Q: The target is an HTH arsR-type domain-containing protein from Bacilli.

Target sequence: MTIEQTLINDEQRVHIFKALADPTRLQILRTLRDSRTELNCGEVGERCEASKSNASYHFRTLREAGLILVRKEAQTKYIQIRQETFDQYLPGFLDTL

Starting minibinder: SNELIEEILNLFEEAKKEVTKERLEKLHSLIKEIFKESPELFKEVRVELGERYPEYKKEIAELPQLVTDPEDMLELFQDWIDLVFEEIKKNQ

Backbone model:
Amino acid sequence: MTIEQTLINDEQRVHIFKALADPTRLQILRTLRDSRTELNCGEVGERCEASKSNASYHFRTLREAGLILVRKEAQTKYIQIRQETFDQYLPGFLDTL
Amino acid sequence: SNELIEEILNLFEEAKKEVTKERLEKLHSLIKEIFKESPELFKEVRVELGERYPEYKKEIAELPQLVTDPEDMLELFQDWIDLVFEEIKKNQ
């Protein structure tokens, strides 16, 4: 692995760690892990007792770090774990939540 | 301008009555248009929405506490709108 690739990976790791450094975002990930399927964004926000403004911010933060995938269908957004990111950067982490 | 602000507020009310893809797309487009014209006018829209809809006033006021960059604010507001109308449609 080159020095340049190591620095790129560290930038991504920092992005991921910043996104994980919040109890509500950890609860969102726990909820998605336990469901083992995509969930409606509104439903996840309610389960985590977040206002819509805070939920929007948390989903955006998780998506930008590559931790979740967002799929829009009709007027509804669905989210799910982006398993590839966890397998690559944090193998086994989801099982510890 | 007052006219674009009123157009946005009226479309928001129409979309609340009947949620459609077309109305939400137009609402997003008008909000982006007013943001491009002036971040100050975009702020006025957010304030006016909170005044017209007290049930959203607290959440609208939370948004600038979460982000400070203007383009982040636009994207966050658009995402918040999507969640609002998702809830409205679910309850219809």

A: Every structure and every effect on binding here is computed rather than measured.

Q: The first trial makes D82N and E86Y in the binder's helix 5. Asp82 forms a salt bridge with target Lys77, while Glu86 hydrogen-bonds to target Asn40 and the backbones of Gly42 and Lys77. What happens?

A: Computed binding goes up, and this design becomes the reference, the best so far, on which further changes build. Asn82 hydrogen-bonds to the backbone of target Gln75, and Tyr86 lies against target Asn40, Gly42 and Glu43. The ring may cover that patch better, though neither change is tested alone.

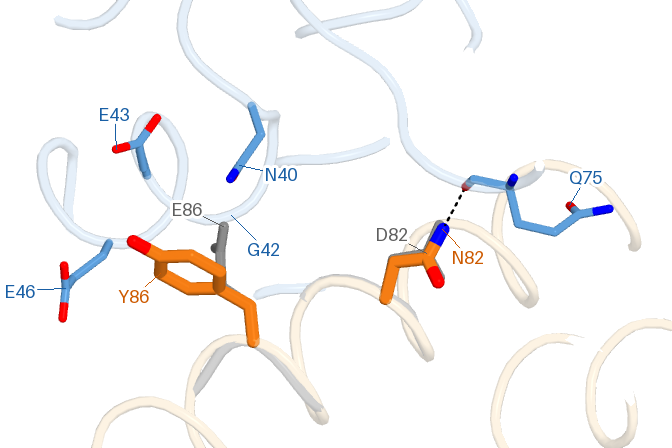
E86Y and D82N, with old side chains in gray overlaid on the new pose, new ones in orange, and target Asn40, Gly42, Glu43, Glu46 and Gln75 in blue. Throughout, dashed lines are the polar contacts of just the one model drawn; the discussion ignores those that don't recur across predictions.

Q: What about L76A with D79N, also in helix 5? Leu76 touches target Tyr57, and Asp79 hydrogen-bonds to target Ser56 and pairs with Lys77.

A: Predicted binding is far weaker, and the binder cannot be placed reliably. Lost bulk or lost charge could be responsible, but there are no dependable contacts to judge by.

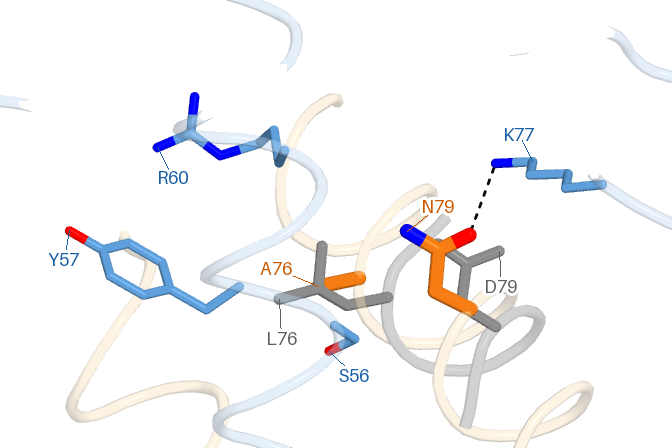
D79N and L76A beside target Ser56, Tyr57, Arg60 and Lys77.

Q: And E75D with Y86Q in the same helix? Glu75 forms salt bridges with target Arg60, Arg63 and Lys77, and Tyr86 covers the patch around target Gly42.

A: Computed binding goes down sharply, with no trustworthy bound arrangement. A shorter acid may reach the basic residues poorly, and glutamine lacks tyrosine's broad face. Either could matter.

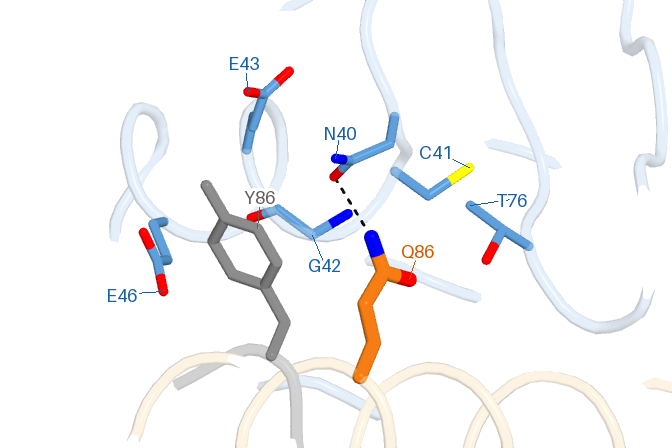
Y86Q near target Asn40, Gly42, Glu43 and Glu46.

Q: Next come K32E in helix 2 and L83M in helix 5. Lys32 only grazes target Gln75, while Leu83 rests against target Cys41 and Lys52.

A: Predicted binding is greatly improved, and both changes enter the reference. Met83 keeps leucine's partners and adds target Ala55, Ser56 and Phe59, while Glu32 remains peripheral. The long, flexible methionine probably fills this partly nonpolar site better, although its effect is not isolated.

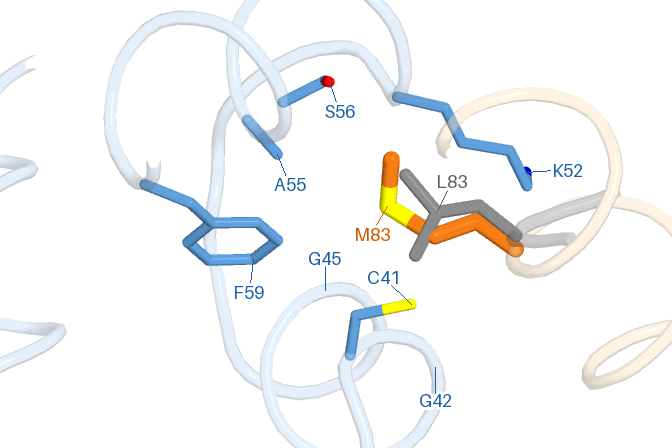
L83M among target Cys41, Lys52, Ala55, Ser56 and Phe59.

Q: How does V67L fare? Val67 sits in a binder loop, against target Tyr57.

A: It is expected to hurt badly. Despite being larger, leucine hardly reaches Tyr57, and binder Leu66 loses contact with target Ser53. Valine's compact, branched shape seems to fit this loop better.

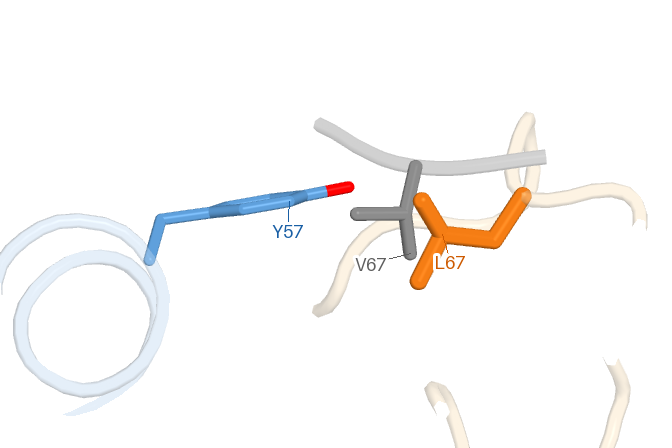
V67L beside target Tyr57.

Q: What does E59Y do in helix 4? Glu59 touches target Ser51 and Lys52, hydrogen-bonds to the Lys52 backbone, and bonds to Ser53 through its own backbone.

A: Predicted binding is much reduced. Tyr59 hydrogen-bonds to target Glu49 and makes a backbone bond with Asn54. However, binder Glu62 loses its bonds to target Ser51 and Ser53, and binder Leu63 leaves Ser53. Accommodating the ring may unseat its neighbors.

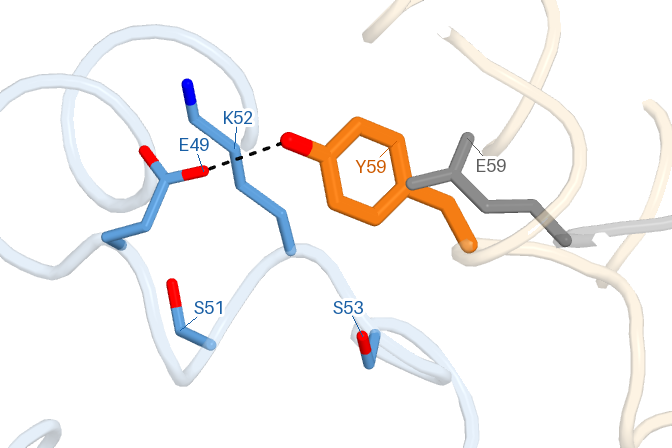
E59Y with target Glu49, Ser51, Lys52 and Ser53.

Q: Suppose H28K in helix 2 accompanies L76M in helix 5. His28 contacts target Gln75, and Leu76 contacts target Tyr57.

A: Computed binding goes down a long way. Lys28 adds a hydrogen bond to the Gln75 backbone and Met76 adds contact with target Ser56, while binder Tyr86 loses target Glu46. These contacts do not explain so large a drop.

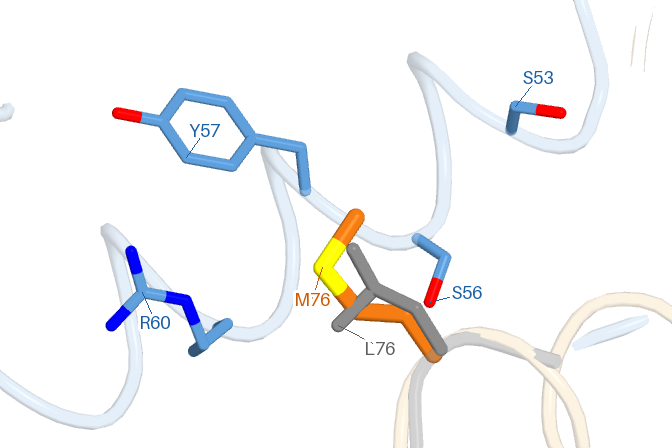
L76M near target Ser53, Ser56, Tyr57 and Arg60.

Q: And L76N alone, replacing that leucine beside target Tyr57?

A: Predicted binding is essentially unchanged, so the reference keeps leucine. Asn76 gives up Tyr57 but hydrogen-bonds to target Ser56 and Arg60. Polar bonds apparently compensate for the lost nonpolar contact.

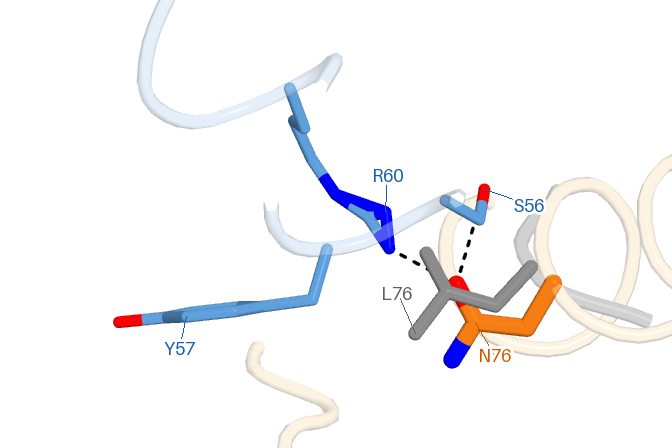
L76N with target Ser56, Tyr57 and Arg60.

Q: What of E62W with D72N? Glu62, in helix 4, hydrogen-bonds to target Ser51, Ser53 and Asn54. Asp72, in helix 5, forms a salt bridge with target Arg60.

A: The pair is expected to hurt severely, and no reliable complex emerges. Tryptophan may be too bulky for those small polar residues, but the neutralized aspartate could also contribute.

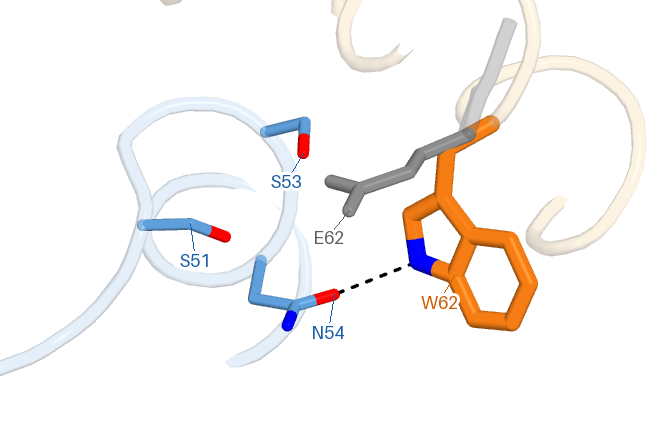
E62W beside target Ser51, Ser53 and Asn54.

Q: The next trial combines L63M and Y86A. Leu63, in helix 4, meets target Ser53, and Tyr86 spans target Asn40, Gly42, Glu43 and Glu46.

A: Predicted binding is much weaker. Met63 still meets Ser53, but Ala86 reaches only Gly42. Losing the ring's coverage is the likelier cause, though the changes are not separated.

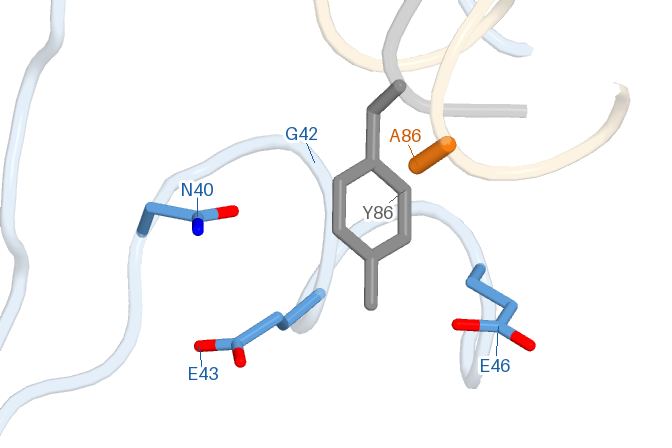
Y86A with target Asn40, Gly42, Glu43 and Glu46.

Q: How about E75Q and D79E? Binder Glu75 pairs with target Arg60, Arg63 and Lys77, while binder Asp79 engages target Ser56 and Lys77.

A: Computed binding goes down steeply. The new glutamine only brushes Arg63 and Lys77. Glu79 keeps the Lys77 salt bridge but loses the Ser56 hydrogen bond, and binder Met83 slips away from target Cys41 and Phe59. Both lost charge pairing and disturbed packing are plausible causes.

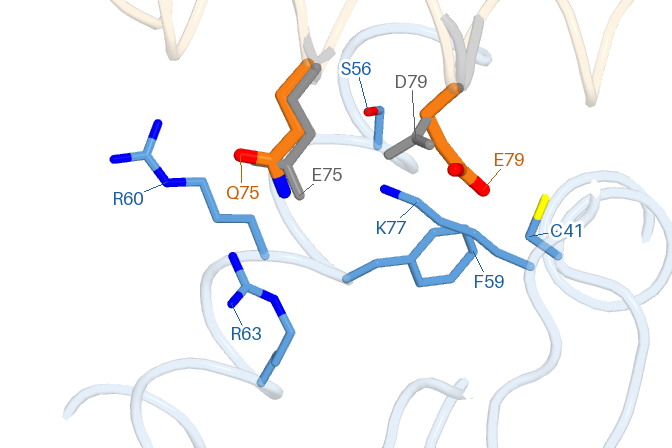
D79E and E75Q among target Ser56, Arg60, Arg63 and Lys77.

Q: And L63F with D72L? Binder Leu63 touches target Ser53, and binder Asp72 pairs with target Arg60.

A: Predicted binding stays about the same, and neither change is kept. Phe63 still touches Ser53, and Leu72 lies along Arg60 without a salt bridge. That bridge appears dispensable, unless the phenylalanine offsets its loss.

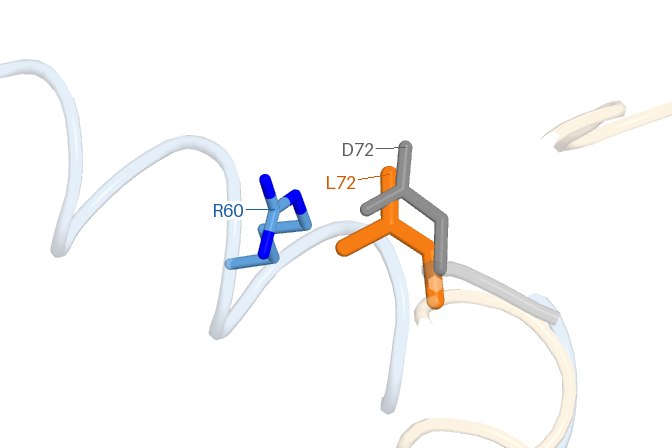
D72L beside target Arg60.

Q: What happens with W80E? Trp80, in helix 5, leans on target Lys52.

A: Predicted binding is greatly reduced, and the binder's placement becomes uncertain. An acid near lysine might look attractive, but the large ring probably provides packing, against the target or within the binder, that glutamate cannot replace.

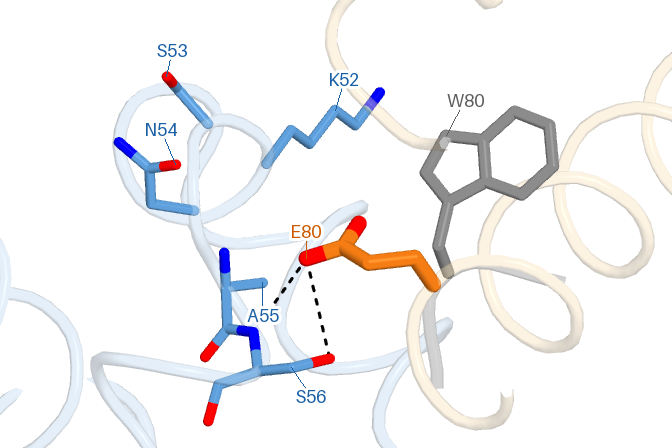
W80E near target Lys52, Ser53, Asn54, Ala55 and Ser56.

Q: What about L66F in helix 4, where Leu66 contacts target Ser53, Asn54 and Tyr57?

A: Computed binding goes down. Phe66 keeps the same partners, but binder Glu62 loses its hydrogen bond to Asn54. The rigid ring may fit less comfortably, though the contacts offer little explanation.

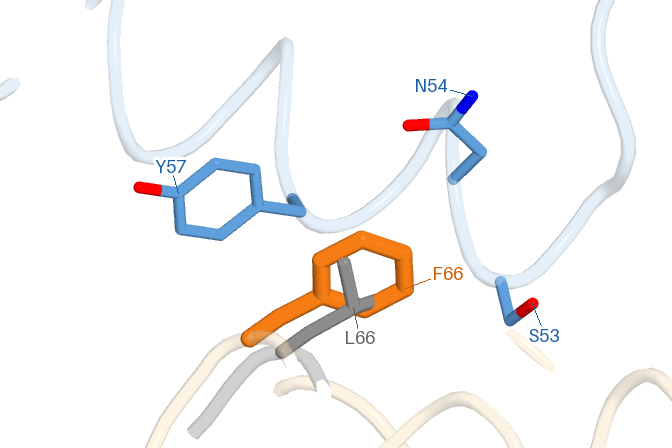
L66F with target Ser53, Asn54 and Tyr57.

Q: And D79F? Binder Asp79 has a hydrogen bond to target Ser56 and a salt bridge to target Lys77.

A: Predicted binding is stronger, making this the reference. Phe79 still touches Ser56 and Lys77 and also reaches target Cys41, Phe59 and Val70. Covering this hydrophobic patch seems worth more than aspartate's polar bonds. Elsewhere, binder Glu32 gains a salt bridge with target Lys72.

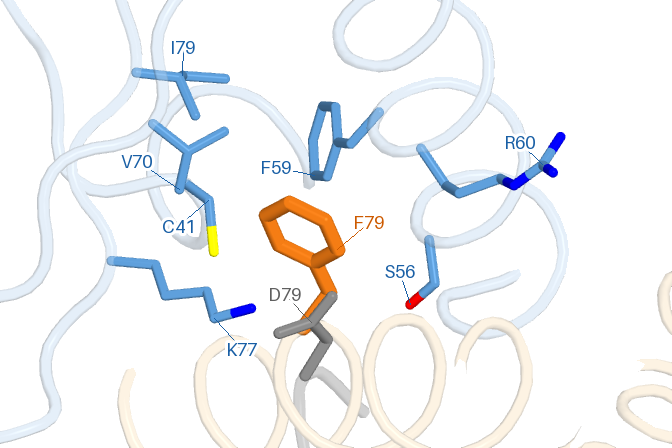
D79F among target Cys41, Ser56, Phe59, Val70 and Lys77.

Q: How does H28I fare? His28, in helix 2, rests against target Gln75.

A: It is expected to help, and it joins the reference. Ile28 keeps that contact, while binder Ser29 and Glu32 gain hydrogen bonds to Gln75. Isoleucine may seat helix 2 better against this target loop, even though helix 4 loses contacts with target Ser51 and Asn54.

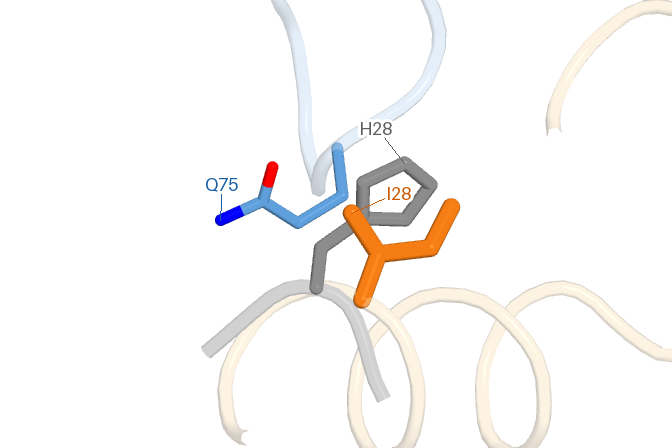
H28I beside target Gln75.

Q: What does E62N do? In the reference, binder Glu62 now hydrogen-bonds only to target Ser53.

A: Computed binding is about level, so glutamate stays. Asn62 bonds to target Ser53 and Asn54, which suggests that a neutral hydrogen-bonding side chain serves as well here as an acid.

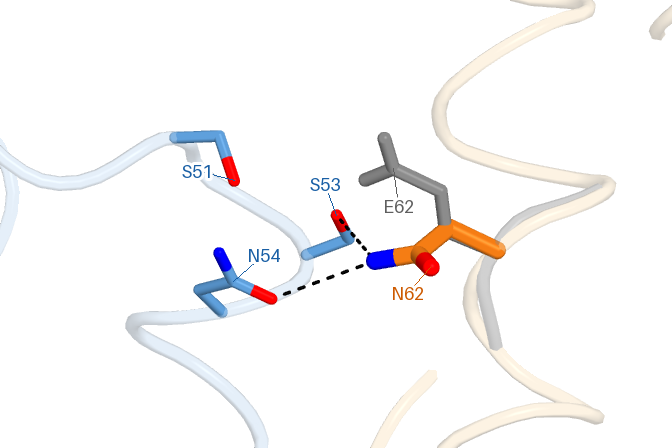
E62N with target Ser51, Ser53 and Asn54.

Q: Which design is best overall?

A: The one carrying H28I, K32E, D79F, D82N, L83M and E86Y. Its predicted binding is far stronger than the starting design's, and its interface is modelled with confidence.

Final sequence: SNELIEEILNLFEEAKKEVTKERLEKLISLIEEIFKESPELFKEVRVELGERYPEYKKEIAELPQLVTDPEDMLELFQFWINMVFYEIKKNQ

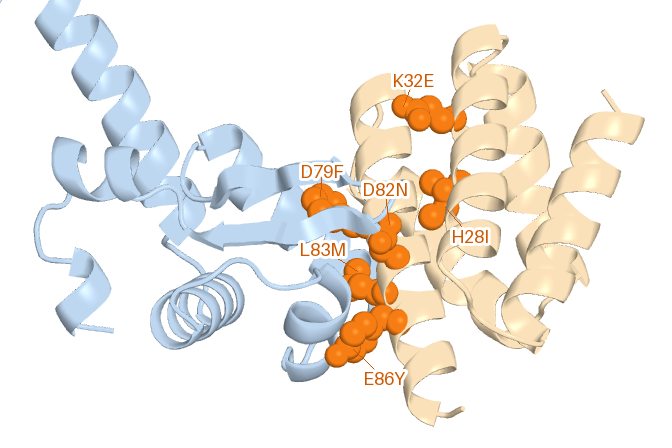
The whole final complex, with the target in pale blue, the binder in pale orange and side chains that differ from the start as orange spheres.

Q: What does this target want from a binder?

A: The predictions favor an interface centered on helix 5, with large hydrophobic side chains in the middle. Binder Phe79 and Met83 share the patch around target Cys41 and Phe59, binder Trp80 lies against target Lys52, and binder Tyr86 covers target Asn40, Gly42 and Glu43. Support for Phe79 and Trp80 comes from single changes, whereas Met83 and Tyr86 are judged only in pairs.

Around that center, the favored design sets acids against the target's basic residues: binder Glu75 with Arg63, Glu87 with Lys52, and Glu32 with Lys72. Nonpolar Ile28 and polar Ser29 and Asn82 on the binder meet target Gln75, and compact Val67 suits target Tyr57. There is some latitude, since asparagine is tolerated at binder position 62 or 76, as is Phe63 together with Leu72.

The predictions disfavor the bulkier replacements tried at binder positions 59, 66 and 67, and an acid at 80. Paired changes also caution against removing the ring at 86, shortening or neutralizing Glu75, placing tryptophan at 62, or combining Lys28 with Met76 or Ala76 with Asn79.